# A nanobody against a helical face of a DUF4404 protein

A lone tyrosine is the only aromatic residue at this site on a DUF4404 family protein from Alcaligenaceae. It shares a helical surface with leucines, threonines and many charged side chains. The binder is a nanobody, and each chain is numbered sequentially, with no antibody numbering scheme.

Target sequence: MTIVKSDGGIVDACAEQAALLSKRAHKEALSGAALDAEVAALLDGFRQQIGRSGSDVEPEDVTRKLATRLRLYADTLYDEMPEAKEVLLRLAEGVERQEA

Starting nanobody: QVQLVESGGGLVQAGGSLRLSCAASGSFFRILGMGWYRQAPGKQRELVAVIDDDGSPLYADSVEGRSTISSDNAKNTVYLQLSSLKPEDTAVYYCNAKVLFRRGSSGYDTYWGQGTQVTVSS

Backbone model:
């Protein structure tokens, strides 16, 4: 199953990175500490990309849109792939908390 | 409550094209995403395409390169253009919407249309 990316900026780029980790988690059955480390690194990367988005886009708006996109992917494309769905939901939750 | 009304289904020959439409109506704050699923006889329902409120599409592998999803947010309407149709595309196509009823809510509710039949003959 492949995600087809549209034109876009930071939300599209971060969502693509999330989908790549999610597909890898599904195919390789990633779990435990290795998966936790990759999720944490990706969340840190999202924070940095959102922080560099420029002055014309509010970070809170980008954060909200990214979390919505990740939950949409989990509920549609990856609904029947438990490992991928869990990764997306963890990333969405992490983004919503703004913990980075 | 939200109603989804599909249109555009029908009978078409292999190699042909169809454009499906789905209009959402009712009381809501925002539609976060709309999309299409299909269910062939004897098979489970599967995703075809979804588009979010920024217009970013997502396609299943089975229709990649042969479909285009688009939206008109002012009309709360989503369109699915199917081309190079094959007999295996025969299915009931269902519209789907992810709806937010209040600003600030963290979750959404999912609504389905009743479906429209697409039949591709050889």
């Amino acid at each position: 199953m492949t995600i087809v990316k549209s034109d876009g900026g930071i939300v599209d780029a971060c969502a693509e990175q999330a989908a790549l980790l999610s597909k890898r988690a599904h195919k390789e059955a990633l779990s435990g500490a290795a998966l936790d480390a990759e999720v944490a690194a990706l969340l840190d990367g999202f924070r940095q990309q959102i922080g560099r988005s420029g002055s014309d886009v509010e970070p809170e708006d980008v954060t909200r849109k990214l979390a919505t996109r990740l939950r949409l992917y989990a509920d549609t494309l990856y609904d029947e792939m438990p490992e991928a769905k869990e990764v997306l939901l963890r990333l969405a939750e992490g983004v919503e908390r703004q913990e980075a | 409550q939200v109603q989804l009304v599909e249109s555009g289904g029908g009978l078409v020959q292999a190699g042909g094209s169809l454009r499906l439409s789905c209009a959402a109506s009712g009381s809501f704050f925002r539609i976060l995403g709309m999309g299409w699923y299909r269910q062939a006889p004897g098979k489970q329902r599967e995703l075809v395409a979804v588009i979010d409120d920024d217009g970013s599409p997502l396609y299943a592998d089975s229709v990649e390169g042969r479909s285009t999803i688009s939206s008109d947010n002012a009309k709360n309407t989503v369109y699915l253009q199917l081309s190079s149709l094959k007999p295996e595309d025969t299915a009931v196509y269902y519209c789907n919407a992810k709806v937010l009823f209040r600003r600030g809510s963290s979750g959404y509710d999912t609504y389905w249309g009743q479906g429209t039949q697409v039949t591709v003959s050889s």

Every structure and binding effect here is predicted by computer, and none is measured. Each step is made on the running best, initially the starting nanobody, and compared with it. Substitutions are always in the binder.

## The CDR2 and CDR3 contacts

Step 1. Is L58I+Y108L expected to enhance or reduce affinity?

Result: Expected to enhance it, and the pair becomes the running best. In CDR2, I58 lies against target Y73 and L77, as leucine did. In CDR3, Y108 hydrogen-bonded to target D75 and the R71 backbone, whereas L108 only grazes R71. Binder R30 and S106 gain hydrogen bonds to target T68 and R71, respectively. This step alone cannot divide the credit.

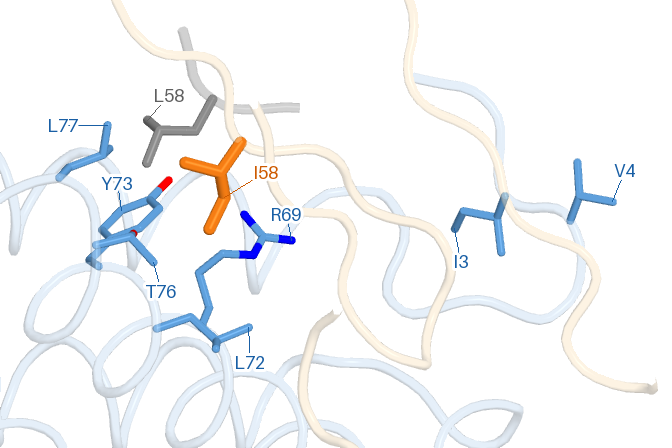
L58I near target L72, Y73, T76 and L77, with the old side chain gray, the new one orange and target residues blue. The close-ups each come from a single predicted structure, whose polar contacts are dashed; some don't hold up in repeat predictions, and the text doesn't count them.

Step 2. True or false: with D54S+G107R, the binder is predicted to bind less well than the running best.

Result: False; predicted binding improves, and both substitutions are kept. Serine at CDR2 position 54 still rests against target K65 but gives up the aspartate's salt bridge. CDR3 position 107 has no lasting target contact before or after, while binder L108 settles against target D75. These contacts do not clearly explain the gain.

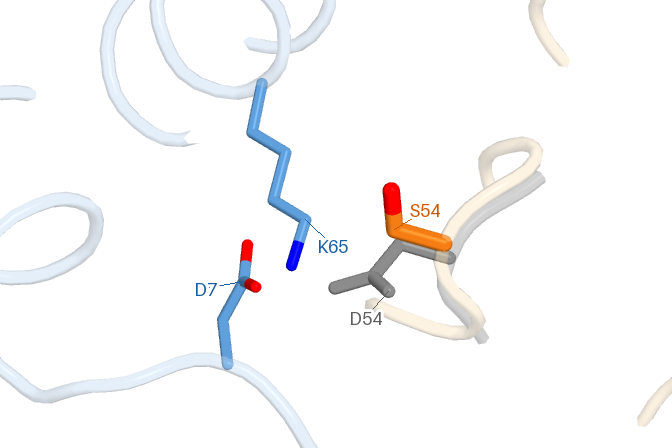
D54S beside target D7 and K65.

Step 3. Does I58A+L108Y raise, lower or preserve predicted binding?

Result: It lowers it. Binder I58 by now reaches target L72 as well as Y73 and L77, and the shorter alanine loses L72. Y108 hydrogen-bonds to target D75, but the pose shifts and binder K98 loses its salt bridge to that aspartate. Either substitution could be responsible.

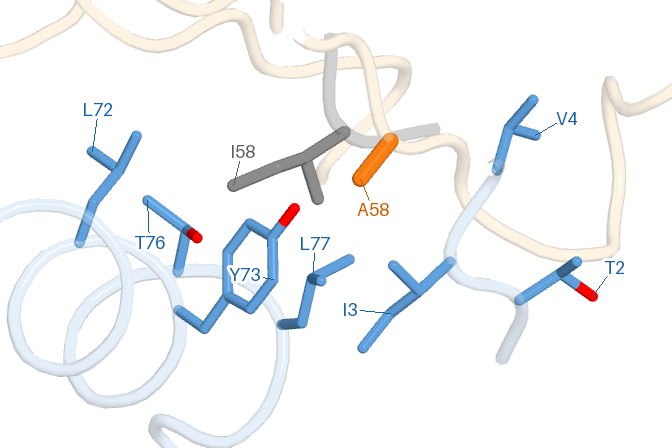
I58A among target L72, Y73, T76 and L77.

Step 4. Is L108Y alone expected to enhance or reduce affinity?

Result: Expected to reduce it. Leucine simply packed against target D75. Tyrosine touches R71, L72 and D75 and hydrogen-bonds to D75 and the R71 backbone. Yet the binder shifts, and its L47, S54 and I58 lose contact with target L77, K65 and L72, respectively. The ring seems to win local contacts at the expense of the wider fit, which suggests that Y108L helped in step 1.

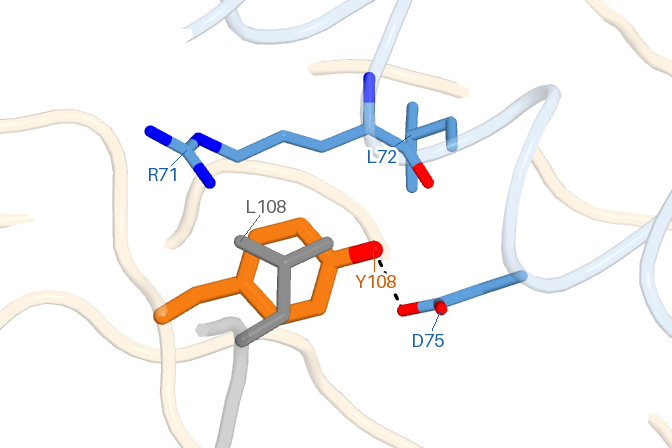
L108Y beside target R71, L72 and D75, with the old binder superimposed on the new pose.

Step 5. True or false: with S105E, predicted binding is weaker than that of the running best.

Result: True, it is predicted to bind less well. The backbone of S105, in CDR3, hydrogen-bonded to target R71, whereas E105 makes no persistent contact. Although glutamate could pair with arginine, its longer side chain may disturb the loop shape that presents the backbone.

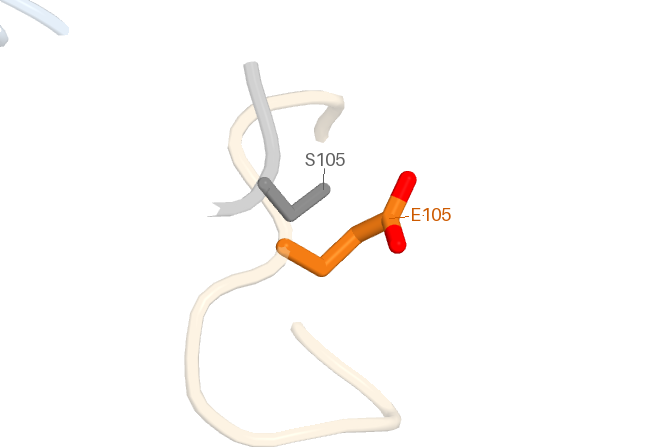
S105E, with no target residue near enough to be drawn.

Step 6. Does S106N+L108H raise, lower or preserve predicted binding?

Result: It lowers it greatly. Binder S106 brushed target R71 and L89, and L108 lay against D75. With an amide and a polar ring in these CDR3 positions, no reliable pose emerges, so the new contacts cannot be read and neither substitution can be singled out.

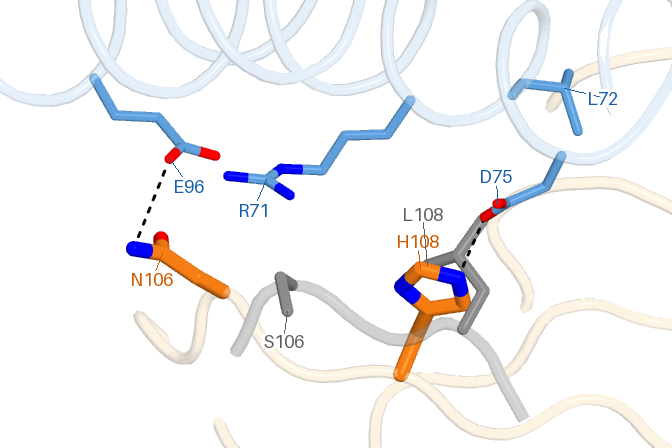
S106N+L108H near target R71, L72, D75 and E96.

## CDR1, CDR2 and the surface around target R69

Step 7. Is L32N+S54D expected to enhance or reduce affinity?

Result: Expected to reduce it sharply. In CDR1, N32 keeps leucine's contact with target T68 and adds a hydrogen bond, while D54 restores the salt bridge to target K65. Elsewhere, binder K98 loses its salt bridge to target D75, L108 leaves D75, and L47 leaves L77. The new polar bonds apparently do not repay the losses further along the helix.

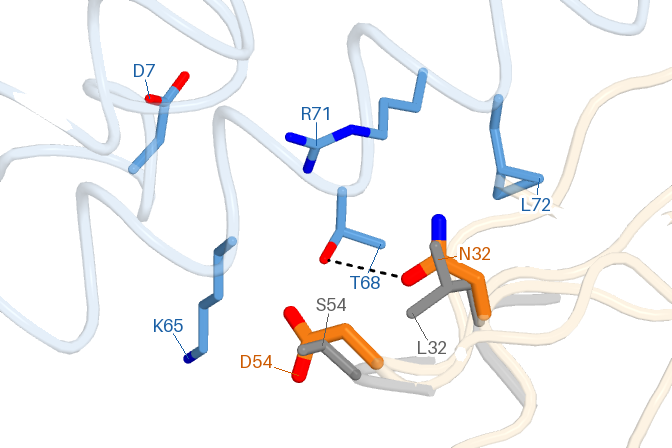
L32N+S54D near target K65, T68, R71 and L72.

Step 8. True or false: with S56Y, the binder is predicted to bind less well than the running best.

Result: False; it is predicted to bind better, and Y56 is carried forward. Serine at this CDR2 position hardly reached target R69, whereas tyrosine packs against it. An aromatic ring offers a broad, flat surface to arginine's guanidinium group, which plausibly outweighs the lost contact between binder L47 and target L77.

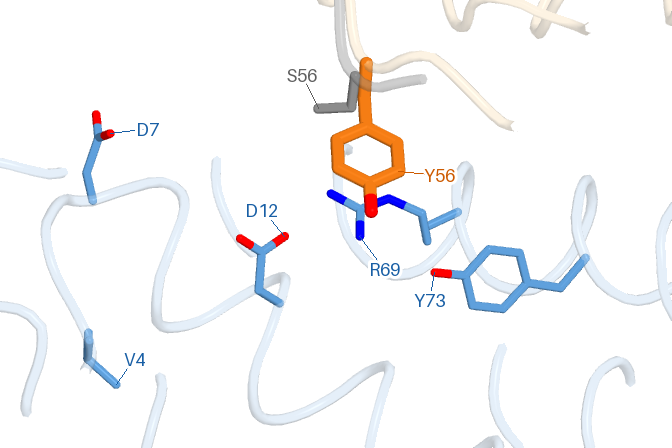
S56Y near target D12, R69 and Y73.

Step 9. Does Y56Q+S106Q raise, lower or preserve predicted binding?

Result: It lowers it. Q56 still lies against target R69, but without an aromatic face. Binder position 106 hydrogen-bonds to target R71 both before and after, through the backbone with serine and through the side chain with glutamine. Losing the ring is a plausible cost, though the two effects are not separated.

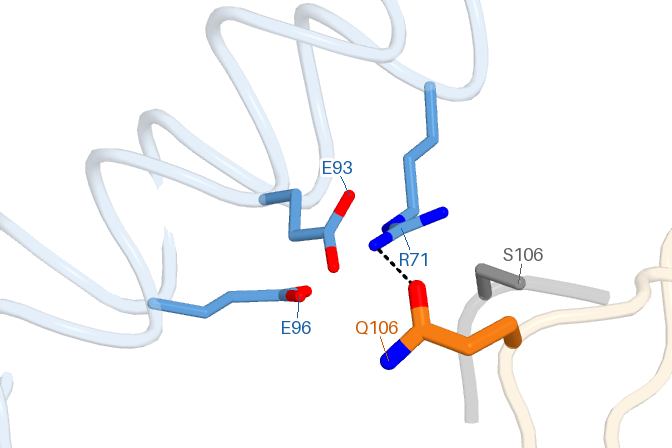
S106Q near target R71, E93 and E96.

Step 10. Is I58V+L108M expected to enhance or reduce affinity?

Result: Expected to reduce it greatly. Valine, one carbon smaller than isoleucine, keeps target L77 but loses Y73. M108 packs against target R71 and D75, which leucine only skims in this running best, and binder R30 loses its hydrogen bond to target T68. Poorer coverage of the hydrophobic patch may contribute, but methionine could also be at fault.

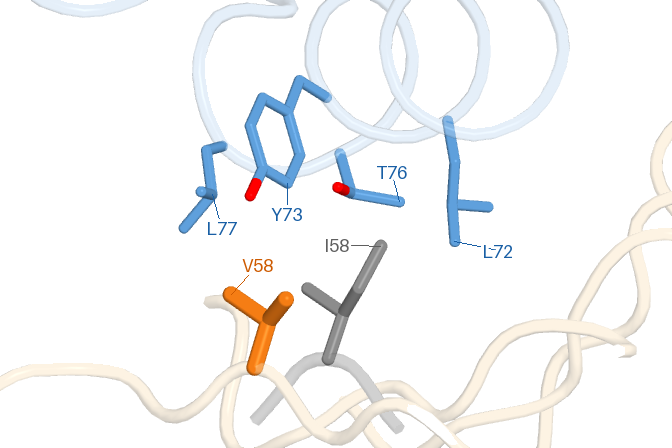
I58V beside target L72, Y73, T76 and L77.

Step 11. True or false: with G33T+S54E, predicted binding is weaker than that of the running best.

Result: True, and the predicted loss is large. G33, in CDR1, was in faint contact with target L72, and binder S54 rested on K65. Both replacements add bulk, and the complex no longer has a trustworthy pose. Crowding is possible, but there are no new contacts to confirm it.

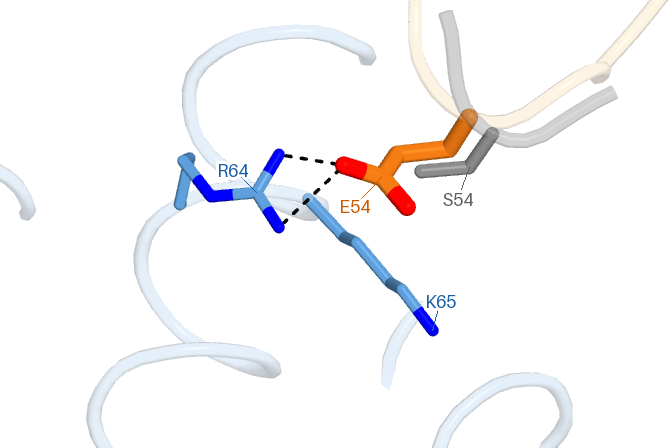
S54E near target R64 and K65.

Step 12. Does Y56N+I58M raise, lower or preserve predicted binding?

Result: It lowers it steeply. Where Y56 packed against target R69, the smaller N56 only brushes V4, D7 and R69. M58 keeps target Y73 but trades L77 for L72. Both CDR2 positions give up an established contact, so both may contribute.

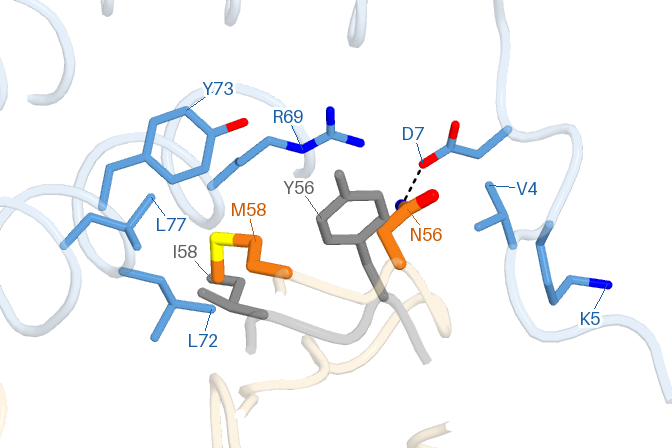
Y56N+I58M near target R69, L72, Y73 and L77.

## Around target L72 and the neighbouring loops

Step 13. Is L32D+G33A expected to enhance or reduce affinity?

Result: Expected to do neither, so the running best stands. Binder L32 lay against target R71, while D32 just grazes T68. The methyl group of A33 packs against target L72, which glycine scarcely reached. In a shifted pose, binder L100 gains target R71 and L72, and Y56 hydrogen-bonds to Y73, but R30 loses its bond to T68. Gains and losses appear to cancel.

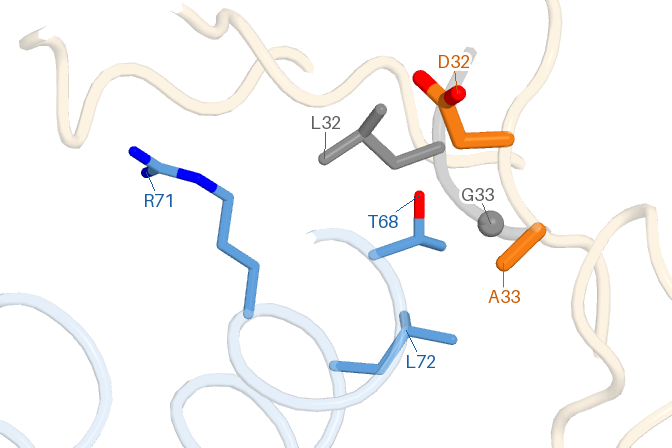
L32D+G33A beside target T68, R71 and L72.

Step 14. True or false: with D52T+T110D, the binder is predicted to bind less well than the running best.

Result: False; predicted binding improves, and this becomes the running best. In CDR2, D52 made only glancing contact with target T68, R69 and L72. T52 packs against L72, and its uncharged, methyl-bearing side chain probably suits leucine better. In CDR3, T110 skimmed target D75, and D110 now puts a like charge near it, normally a liability. Binder K98 also gains contact with target T76, and the S105 backbone bonds to R71. Neither substitution is tested alone.

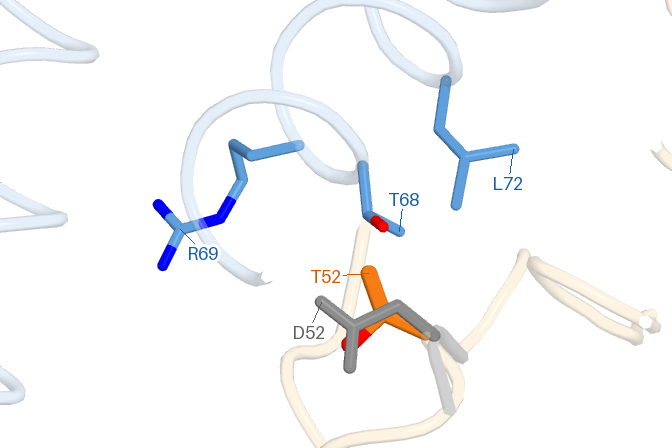
D52T beside target T68, R69 and L72.

Step 15. Does L32D+S105R raise, lower or preserve predicted binding?

Result: It lowers it greatly. Binder L32 now covers target L72, but D32 sits against T68 instead. R105 loses serine's backbone hydrogen bond to target R71, and binder L108 leaves D75. Long side chains of either charge at 105 have lost that bond, hinting that size matters, although uncovering L72 may also be costly.

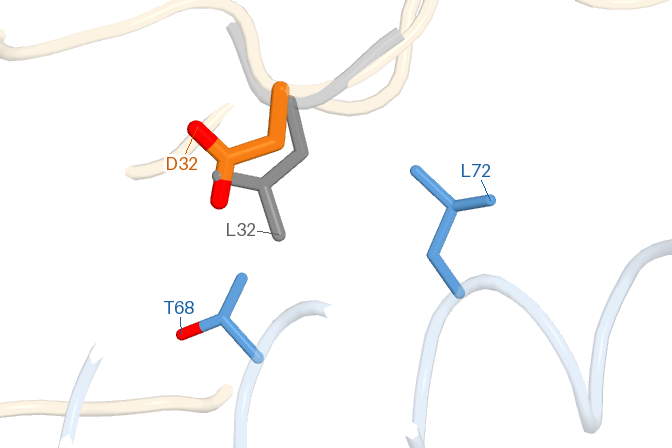
L32D near target T68 and L72, with the old binder superimposed on the new pose.

Step 16. Is Y56I expected to enhance or reduce affinity?

Result: Expected to reduce it greatly. The binder adopts a different pose, with I56 against target E16, A19, L20 and K23 instead of R69. Hydrophobicity alone seems insufficient here, and the branched side chain is probably a poor replacement for a flat ring.

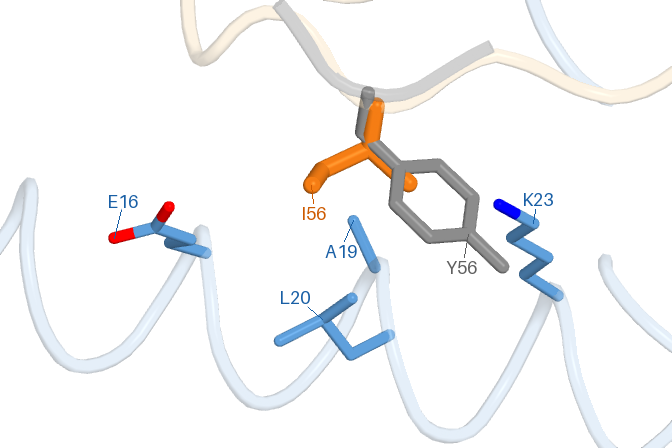
Y56I near target E16, A19, L20 and K23, with the old binder superimposed on the new pose.

## The assembled interface

The best design overall comes from step 14 and carries D52T+D54S+S56Y+L58I+G107R+Y108L+T110D. It is predicted to bind far better than the starting nanobody, and its interface is modelled with confidence.

Final nanobody: QVQLVESGGGLVQAGGSLRLSCAASGSFFRILGMGWYRQAPGKQRELVAVITDSGYPIYADSVEGRSTISSDNAKNTVYLQLSSLKPEDTAVYYCNAKVLFRRGSSRLDDYWGQGTQVTVSS

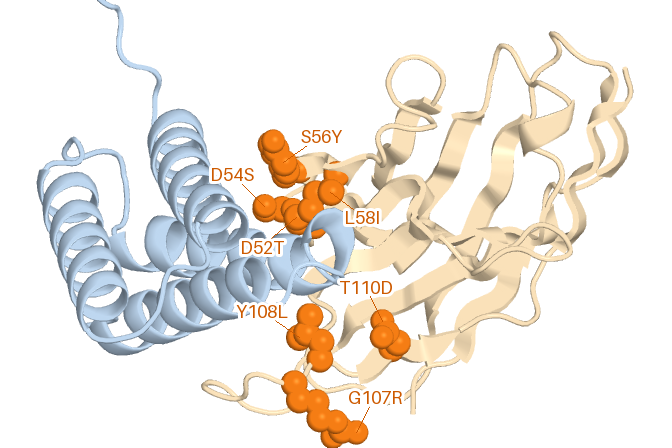
The whole final complex, with the target pale blue, the binder pale orange and side chains that differ from the start as orange spheres.

## What this target wants from a binder

The predictions favor covering target L72, Y73, T76 and L77 with well-fitted, largely nonpolar surfaces. Binder I58 spans L72, Y73 and L77, L32 and T52 meet L72, and framework L47 and CDR2 V50 meet T76. The clearest single-substitution preferences are tyrosine at binder position 56 against target R69, leucine over tyrosine at 108 beside D75, and serine over glutamate at 105, where the backbone bonds to R71.

Polar contacts surround this core. Binder K98 forms a salt bridge with target D75, D53 forms one with R64, and R30 hydrogen-bonds to T68, though none of these binder positions is varied. A small serine at 54 suffices beside target K65.

The predictions argue against removing the ring at 56 or lengthening the side chain at 105. More tentatively, since these changes come in pairs, they disfavor alanine, valine or methionine at 58, histidine or methionine at 108, and acidic residues at 54. They give little reason to add a hydrogen bond or salt bridge if it unsettles the packing along the helix.